Client: What is the target, and where does the binder sit?

Consultant: It is RutF, a bacterial flavin reductase of the DIM6/NTAB family. The site consists of strands and neighbouring loops, and the binder is a 63-residue miniprotein. Every structure and binding outcome here is computed, with nothing measured.

Client: Here are the sequences.

Target: MARSIAELFQRLTTGIYVIGVADGNRRDAFTAAWLTQVSFDPLMVALSVNPDNASHAMLKNSGRFAVTILKQEQLELARHFGTRSGADTDKLAPIDWAETPAGMPYLKAALAWLDCRVNTITPAGDHELVLASVHAGELLDAEAVPMSDAETGNMDNSAALFPASFPSDHGHS

Starting binder: MRKFLFSEEEIEEIAEFLRRRGYFVFYDKETGELYIFQNGRVFILSQEEPDYFREVLRRIFSE

Modelled complex:
């Protein structure tokens, strides 16, 4: 019976989102799971992003991003934007998308979108933690069930990124 | 004052126009933020972000 750190962390259930970014005439989007609300006043979210993600530089340059909330049934959309990281293809071209008021792309067939403005970006281990205020949003399909990471399985193959054991908190000098 | 796009009187005119179009509208005088709601649509417009404020109003008035 092998119980891994990855299996343990999988119980930290998240939604599945598509983060839309734009920088000049370029537009892109990527699948993310590490997003949560962190404030009511102002209304804020936190997004943890791998800085090696090609779209992360666009997010930092624009200071804006859109959040698309995916429906339970939209696994292929999540896969589309999650498995083409680093490619120079226009991932949005085959997708029915529109722009938020800030000019950030969102997916029209999804459950909802949020229009976010970056407030701070802070190092968080091998990721960067983006804190952002939310200035607009719309429920596109209020009856839909949002997608959960529990329904995607190990789609991003992240299990191999976890250490085999917890680090020691006892230092040997 | 110089950062705000609209006076309080102008905000009240905008809010009334939005209400006639079926929006729920609230203005926070301390923050300069106009909250606009309708059927799952939410906009939070800061008077300190005039381009964003104008763009949202443009979209609503073009509907």
């Amino acid at each position: 019976m092998a119980r891994s750190i990855a299996e343990l962390f999988q119980r930290l259930t998240t939604g599945i989102y598509v983060i839309g970014v734009a920088d000049g005439n370029r537009r892109d989007a990527f699948t993310a799971a590490w997003l949560t609300q962190v404030s009511f006043d102002p209304l804020m979210v936190a997004l943890s992003v791998n800085p090696d993600n090609a779209s992360h530089a666009m997010l930092k340059n624009s200071g804006r991003f859109a959040v698309t909330i995916l429906k339970q049934e939209q696994l292929e959309l999540a896969r589309h934007f999650g498995t083409r990281s680093g490619a120079d293809t226009d991932k949005l071209a085959p997708i029915d998308w529109a722009e938020t008021p800030a000019g950030m792309p969102y997916l029209k067939a999804a459950l909802a979108w949020l229009d976010c403005r970056v407030n701070t970006i802070t190092p968080a281990g091998d990721h960067e933690l983006v804190l952002a205020s939310v200035h607009a949003g719309e429920l596109l399909d209020a009856e839909a069930v949002p997608m959960s990471d529990a329904e995607t399985g190990n789609m991003d193959n992240s299990a191999a990124l976890f250490p085999a054991s917890f680090p020691s908190d006892h230092g040997h000098s | 004052m110089r950062k705000f796009l609209f006076s309080e009187e102008e905000i009240e005119e905008i809010a009334e126009f939005l209400r006639r179009r079926g929006y729920f509208v609230f203005y926070d005088k301390e923050t300069g933020e106009l909250y606009i709601f309708q059927n799952g649509r939410v906009f939070i417009l800061s008077q300190e972000e005039p381009d964003y404020f104008r763009e949202v109003l443009r979209r609503i008035f073009s509907e």

Consultant: The binder's third strand pairs, backbone to backbone, with the target's H135 to L139, while its second helix rests against target P101. Each trial is compared with the parent, the best design so far.

Client: What does the first trial, E49Q with R59L, do?

Consultant: It scores below the parent, with no reliable pose. Binder E49 normally forms salt bridges with target R64 and R117, while binder R59 hydrogen-bonds to the backbone of target E99 and T100. Glutamine lacks the charge and leucine the hydrogen-bond donors, so either could be responsible.

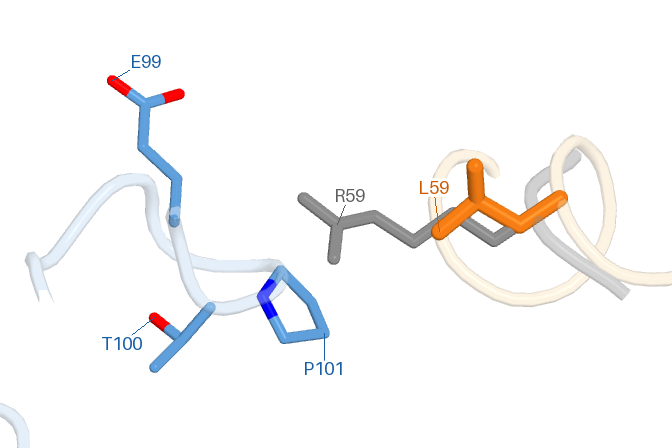
R59L overlaid on the parent's pose near target E99, T100 and P101, with the old side chain gray, the new orange and target residues blue. Here and below, any dashes link polar atoms that lie close in one sampled model; some don't hold up in repeat predictions, and the text doesn't count them.

Client: What about E33R, in the second strand?

Consultant: It is predicted to boost binding greatly and becomes the parent. The glutamate has no lasting target contact, whereas arginine forms a salt bridge with target D41. A positive charge probably suits that acidic loop residue. Binder V42 also gains packing against target G137.

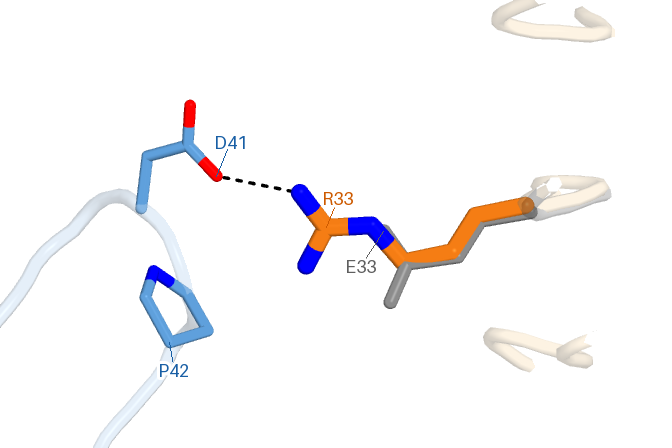
E33R beside target D41 and P42.

Client: And I44V with V56L?

Consultant: The pair scores far below the parent and yields no dependable pose. Binder I44, in the pairing strand, lies against target L43 and H135, and helical V56 touches target P101. Shrinking one may leave a gap, or enlarging the other may cause crowding.

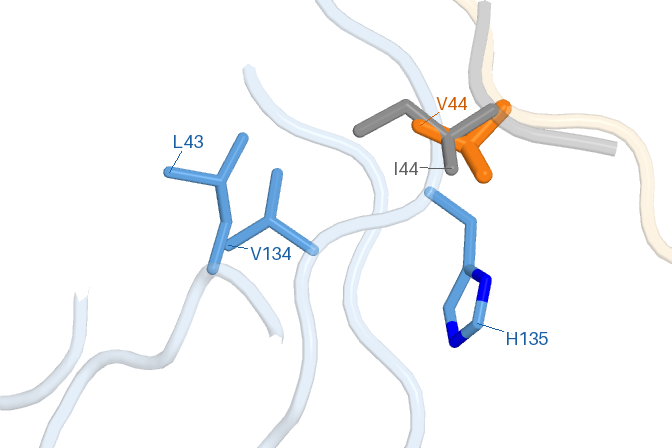
I44V overlaid on the parent's pose near target L43, V134 and H135.

Client: How does V42F fare?

Consultant: It is predicted to boost binding and is carried forward. Valine touches only target G137. Phenylalanine keeps the backbone hydrogen bond there and also reaches target L43, V134 and A136, apparently covering a hydrophobic patch that valine leaves open.

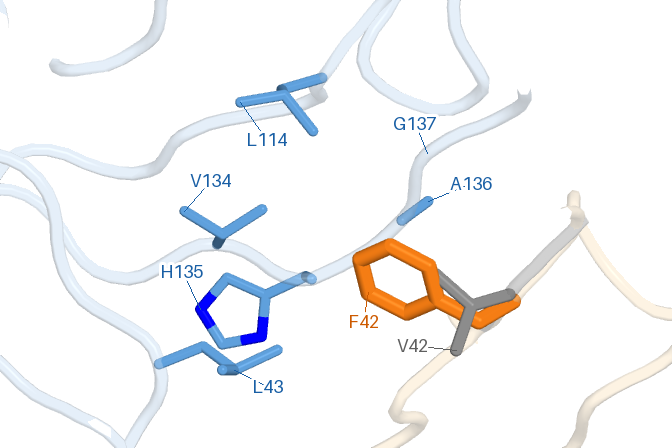
V42F among target L43, L114 and V134 to G137.

Client: What happens with F42T?

Consultant: It is predicted to diminish binding sharply, and the pose becomes uncertain. Threonine is small and partly polar, so it probably cannot replace the ring's packing against target L43 and V134.

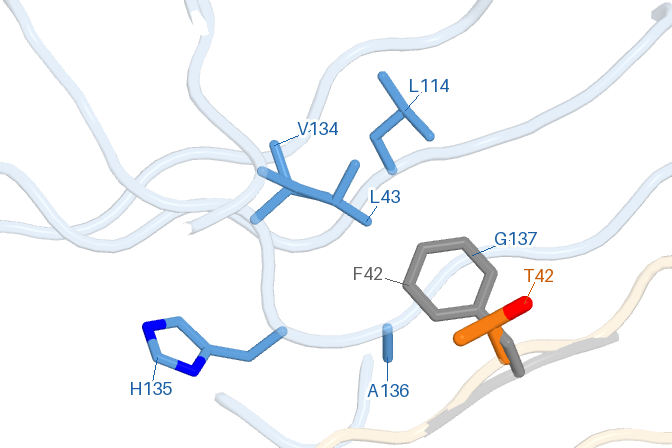
F42T overlaid on the parent's pose near target L43, L114 and V134 to G137.

Client: And F42Q?

Consultant: This scores far below the parent, without a trustworthy pose. Glutamine is longer than threonine, but its amide likely finds few partners among the nonpolar side chains that phenylalanine touches.

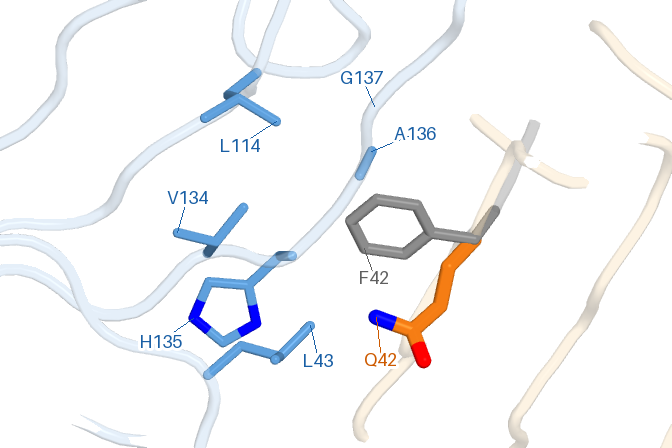
F42Q overlaid on the parent's pose near target L43, L114 and V134 to G137.

Client: What about F43H with Y52V?

Consultant: Together they are predicted to diminish binding greatly, leaving no clear pose. Binder F43 rests on target A136. Helical Y52 contacts target P101, A102, D115 and H135, and hydrogen-bonds to D115. Valine lacks that reach and hydroxyl, though the more polar histidine may also matter.

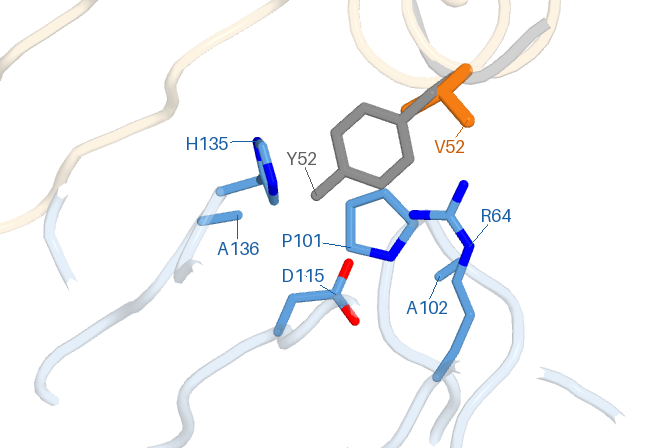
Y52V overlaid on the parent's pose near target R64, P101, A102, D115, H135 and A136.

Client: How does F42R do?

Consultant: It scores far below the parent, and its placement is unreliable. Arginine has bulk, but burying its charge in the ring's hydrophobic site is probably costly.

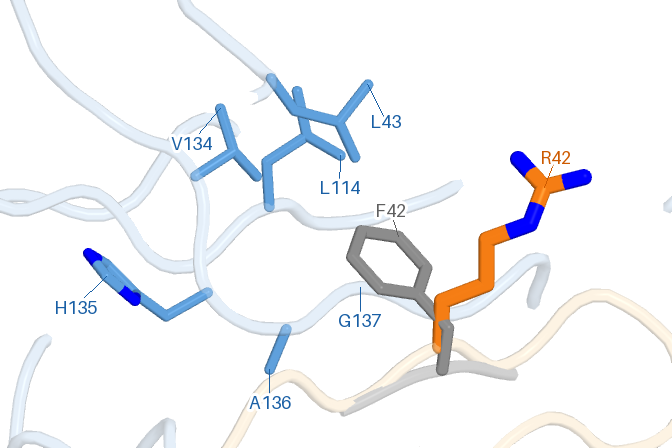
F42R overlaid on the parent's pose near target L43, L114 and V134 to G137.

Client: And I44A?

Consultant: It is predicted to diminish binding. Alanine still touches target H135 and keeps the strand pairing, even adding a hydrogen bond from its backbone. The contacts thus leave the drop unexplained, though a methyl group may fill the space less well.

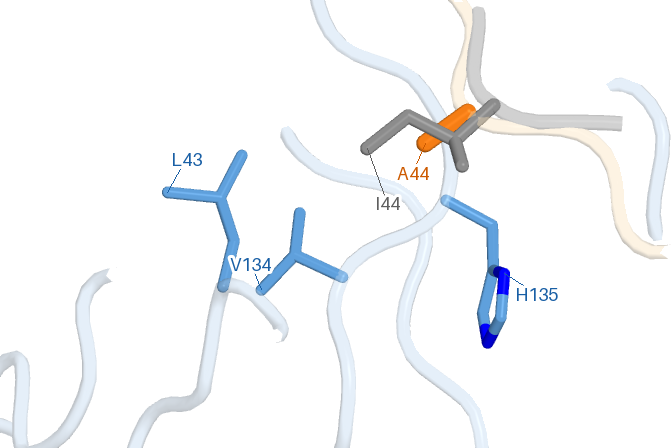
I44A beside target L43, V134 and H135.

Client: What comes of G40L with R41H?

Consultant: They score far below the parent. In the loop before the pairing strand, leucine keeps glycine's backbone bond to target L139 and adds packing. Histidine touches target E138, as arginine does. Nothing there accounts for the loss, but the loop may need glycine's flexibility, or E138 may favor a positive neighbour.

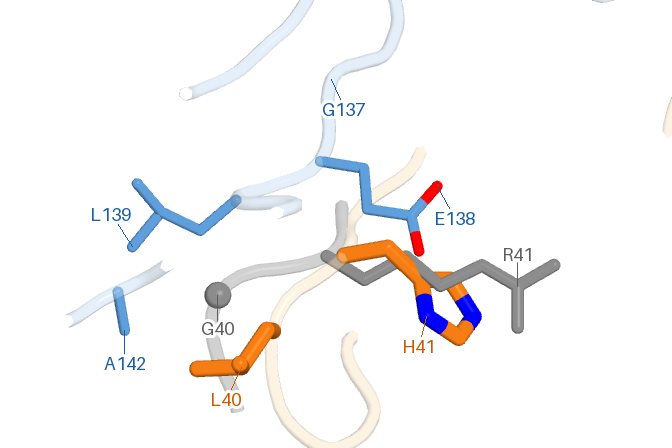
G40L and R41H near target G137, E138, L139 and A142.

Client: And F42I with R59Y?

Consultant: This is predicted to diminish binding severely, and no convincing pose emerges. Isoleucine is hydrophobic but lacks the ring that covers target L43 and V134. Tyrosine may not reproduce arginine's bonds to the backbone of target E99 and T100. The effects cannot be separated.

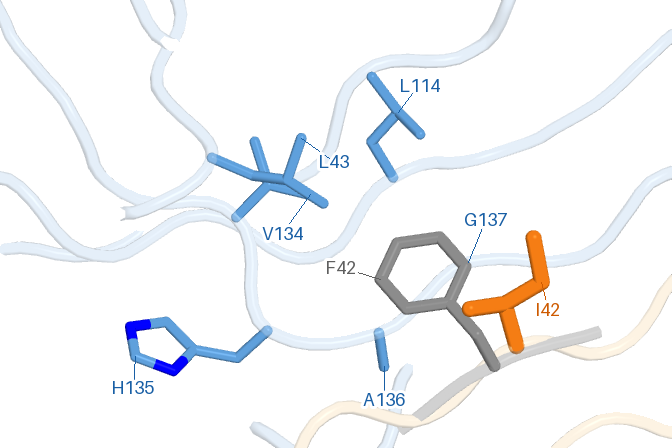
F42I near target L43, L114 and V134 to G137.

Client: What about T31K with E49D, both in loops?

Consultant: The pair scores above the parent and replaces it. Where threonine has no persistent contact, lysine forms a salt bridge with target D41. The shorter aspartate keeps the bridge to target R64 but loses contact with R117. More positive charge near D41 plausibly helps, but neither edit is tested alone.

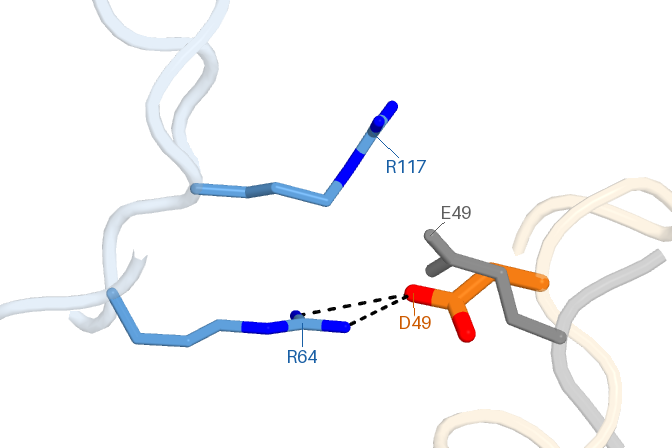
E49D near target R64 and R117.

Client: How about G32A?

Consultant: It scores level with the parent, which stays. Neither residue at this second-strand position holds a target contact, and the extra methyl seems tolerated.

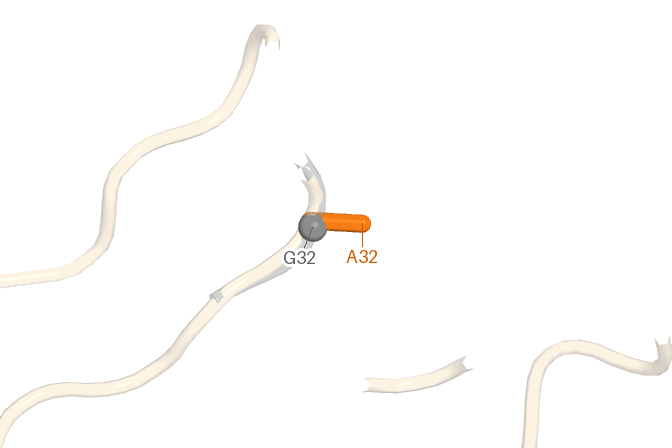
G32A, with no target residue close enough to draw.

Client: And F37K?

Consultant: Predicted binding is essentially unchanged, so the edit is dropped. Neither ring nor lysine engages the target from this part of the second strand, suggesting that added positive charge needs a partner to help.

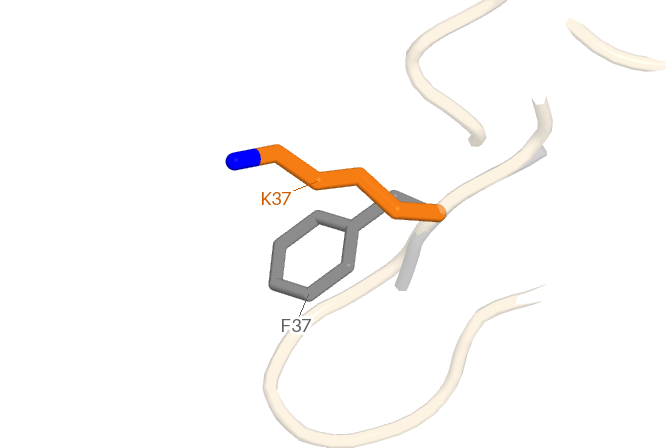
F37K, with no target residue near enough to show.

Client: What does F24E with S46D do?

Consultant: It scores about even with the parent and is not kept. Binder position 24, in the first strand, stays clear of the target. In the third strand, aspartate gains a salt bridge to target R117 that serine lacks, so a new bridge does not guarantee a predicted gain.

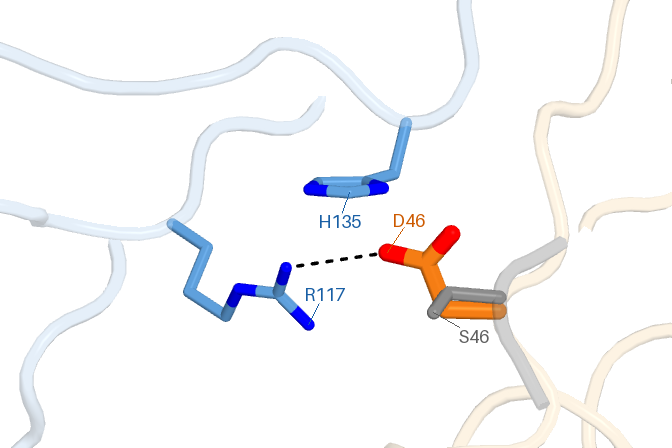
S46D beside target R117 and H135.

Client: And F4Y with S7T?

Consultant: They leave predicted binding much the same, and the parent stands. Both are conservative loop edits, without stable target contacts before or after.

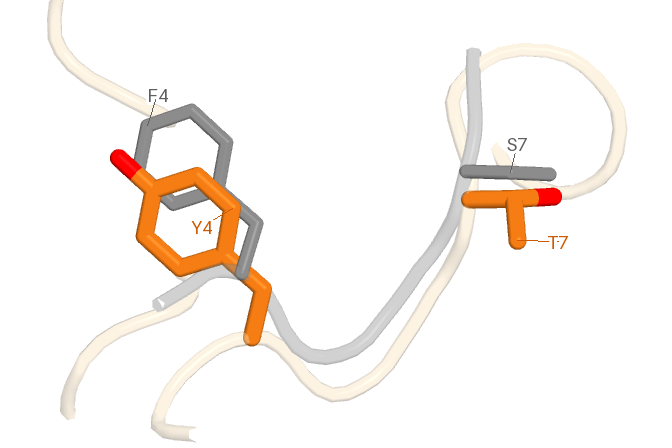
F4Y and S7T, with no target residue close enough to draw.

Client: What about I44L with E55V?

Consultant: These score below the parent. Leucine retains the contacts with target L43 and H135, and valine in the helix touches target P101 as glutamate does. The contacts offer no explanation, though leucine's different branching or valine's weaker helix preference could contribute.

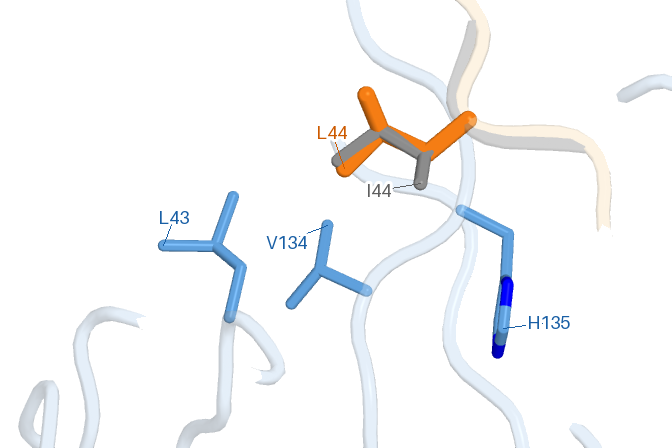
I44L beside target L43, V134 and H135.

Client: And R41W?

Consultant: It is predicted to diminish binding greatly. Tryptophan still lies against target E138, but binder F42 loses a contact it has in the parent, with target L114. The bulky ring may shift the strand, and like the earlier histidine, it gives up arginine's positive charge.

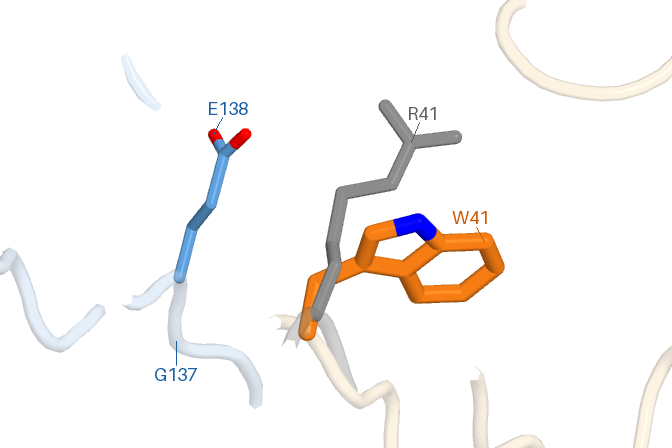
R41W beside target G137 and E138.

Client: Which design is best overall?

Consultant: The one carrying E33R, V42F, T31K and E49D. It scores far above the start, and its predicted interface is confident.

Final binder: MRKFLFSEEEIEEIAEFLRRRGYFVFYDKEKGRLYIFQNGRFFILSQEDPDYFREVLRRIFSE

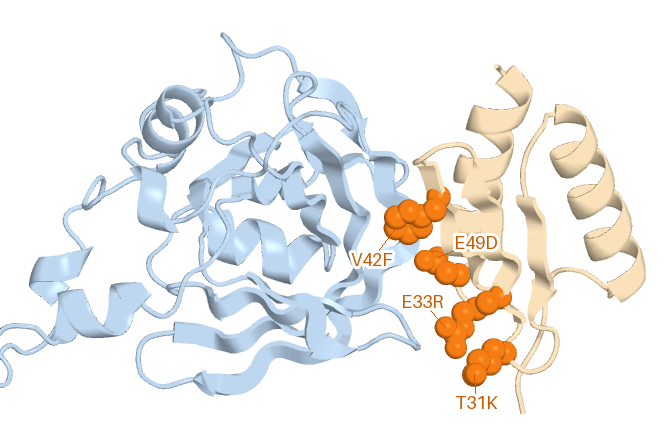
The final complex, with the target pale blue, the binder pale orange and side chains that differ from the start as orange spheres.

Client: So what does this target want from a binder?

Consultant: The predictions favor backbone pairing through binder positions 40, 42 and 44 with target L139, G137 and H135. Position 42 does best with phenylalanine, against target L43, L114, V134 and A136, while polar or charged residues fare badly. Isoleucine is preferred at 44, and arginine at 41 beside target E138. Target D41 favors positive partners, most clearly binder R33 and possibly K31.

With less certainty, since their edits come in pairs, the predictions support keeping binder G40, F43, an acid at 49 facing target R64, and the helix face of Y52, E55, V56 and R59 around target P101. Avoid shrinking 42 or 44, placing an aromatic ring at 41, or expecting gains from positions that never reach the target.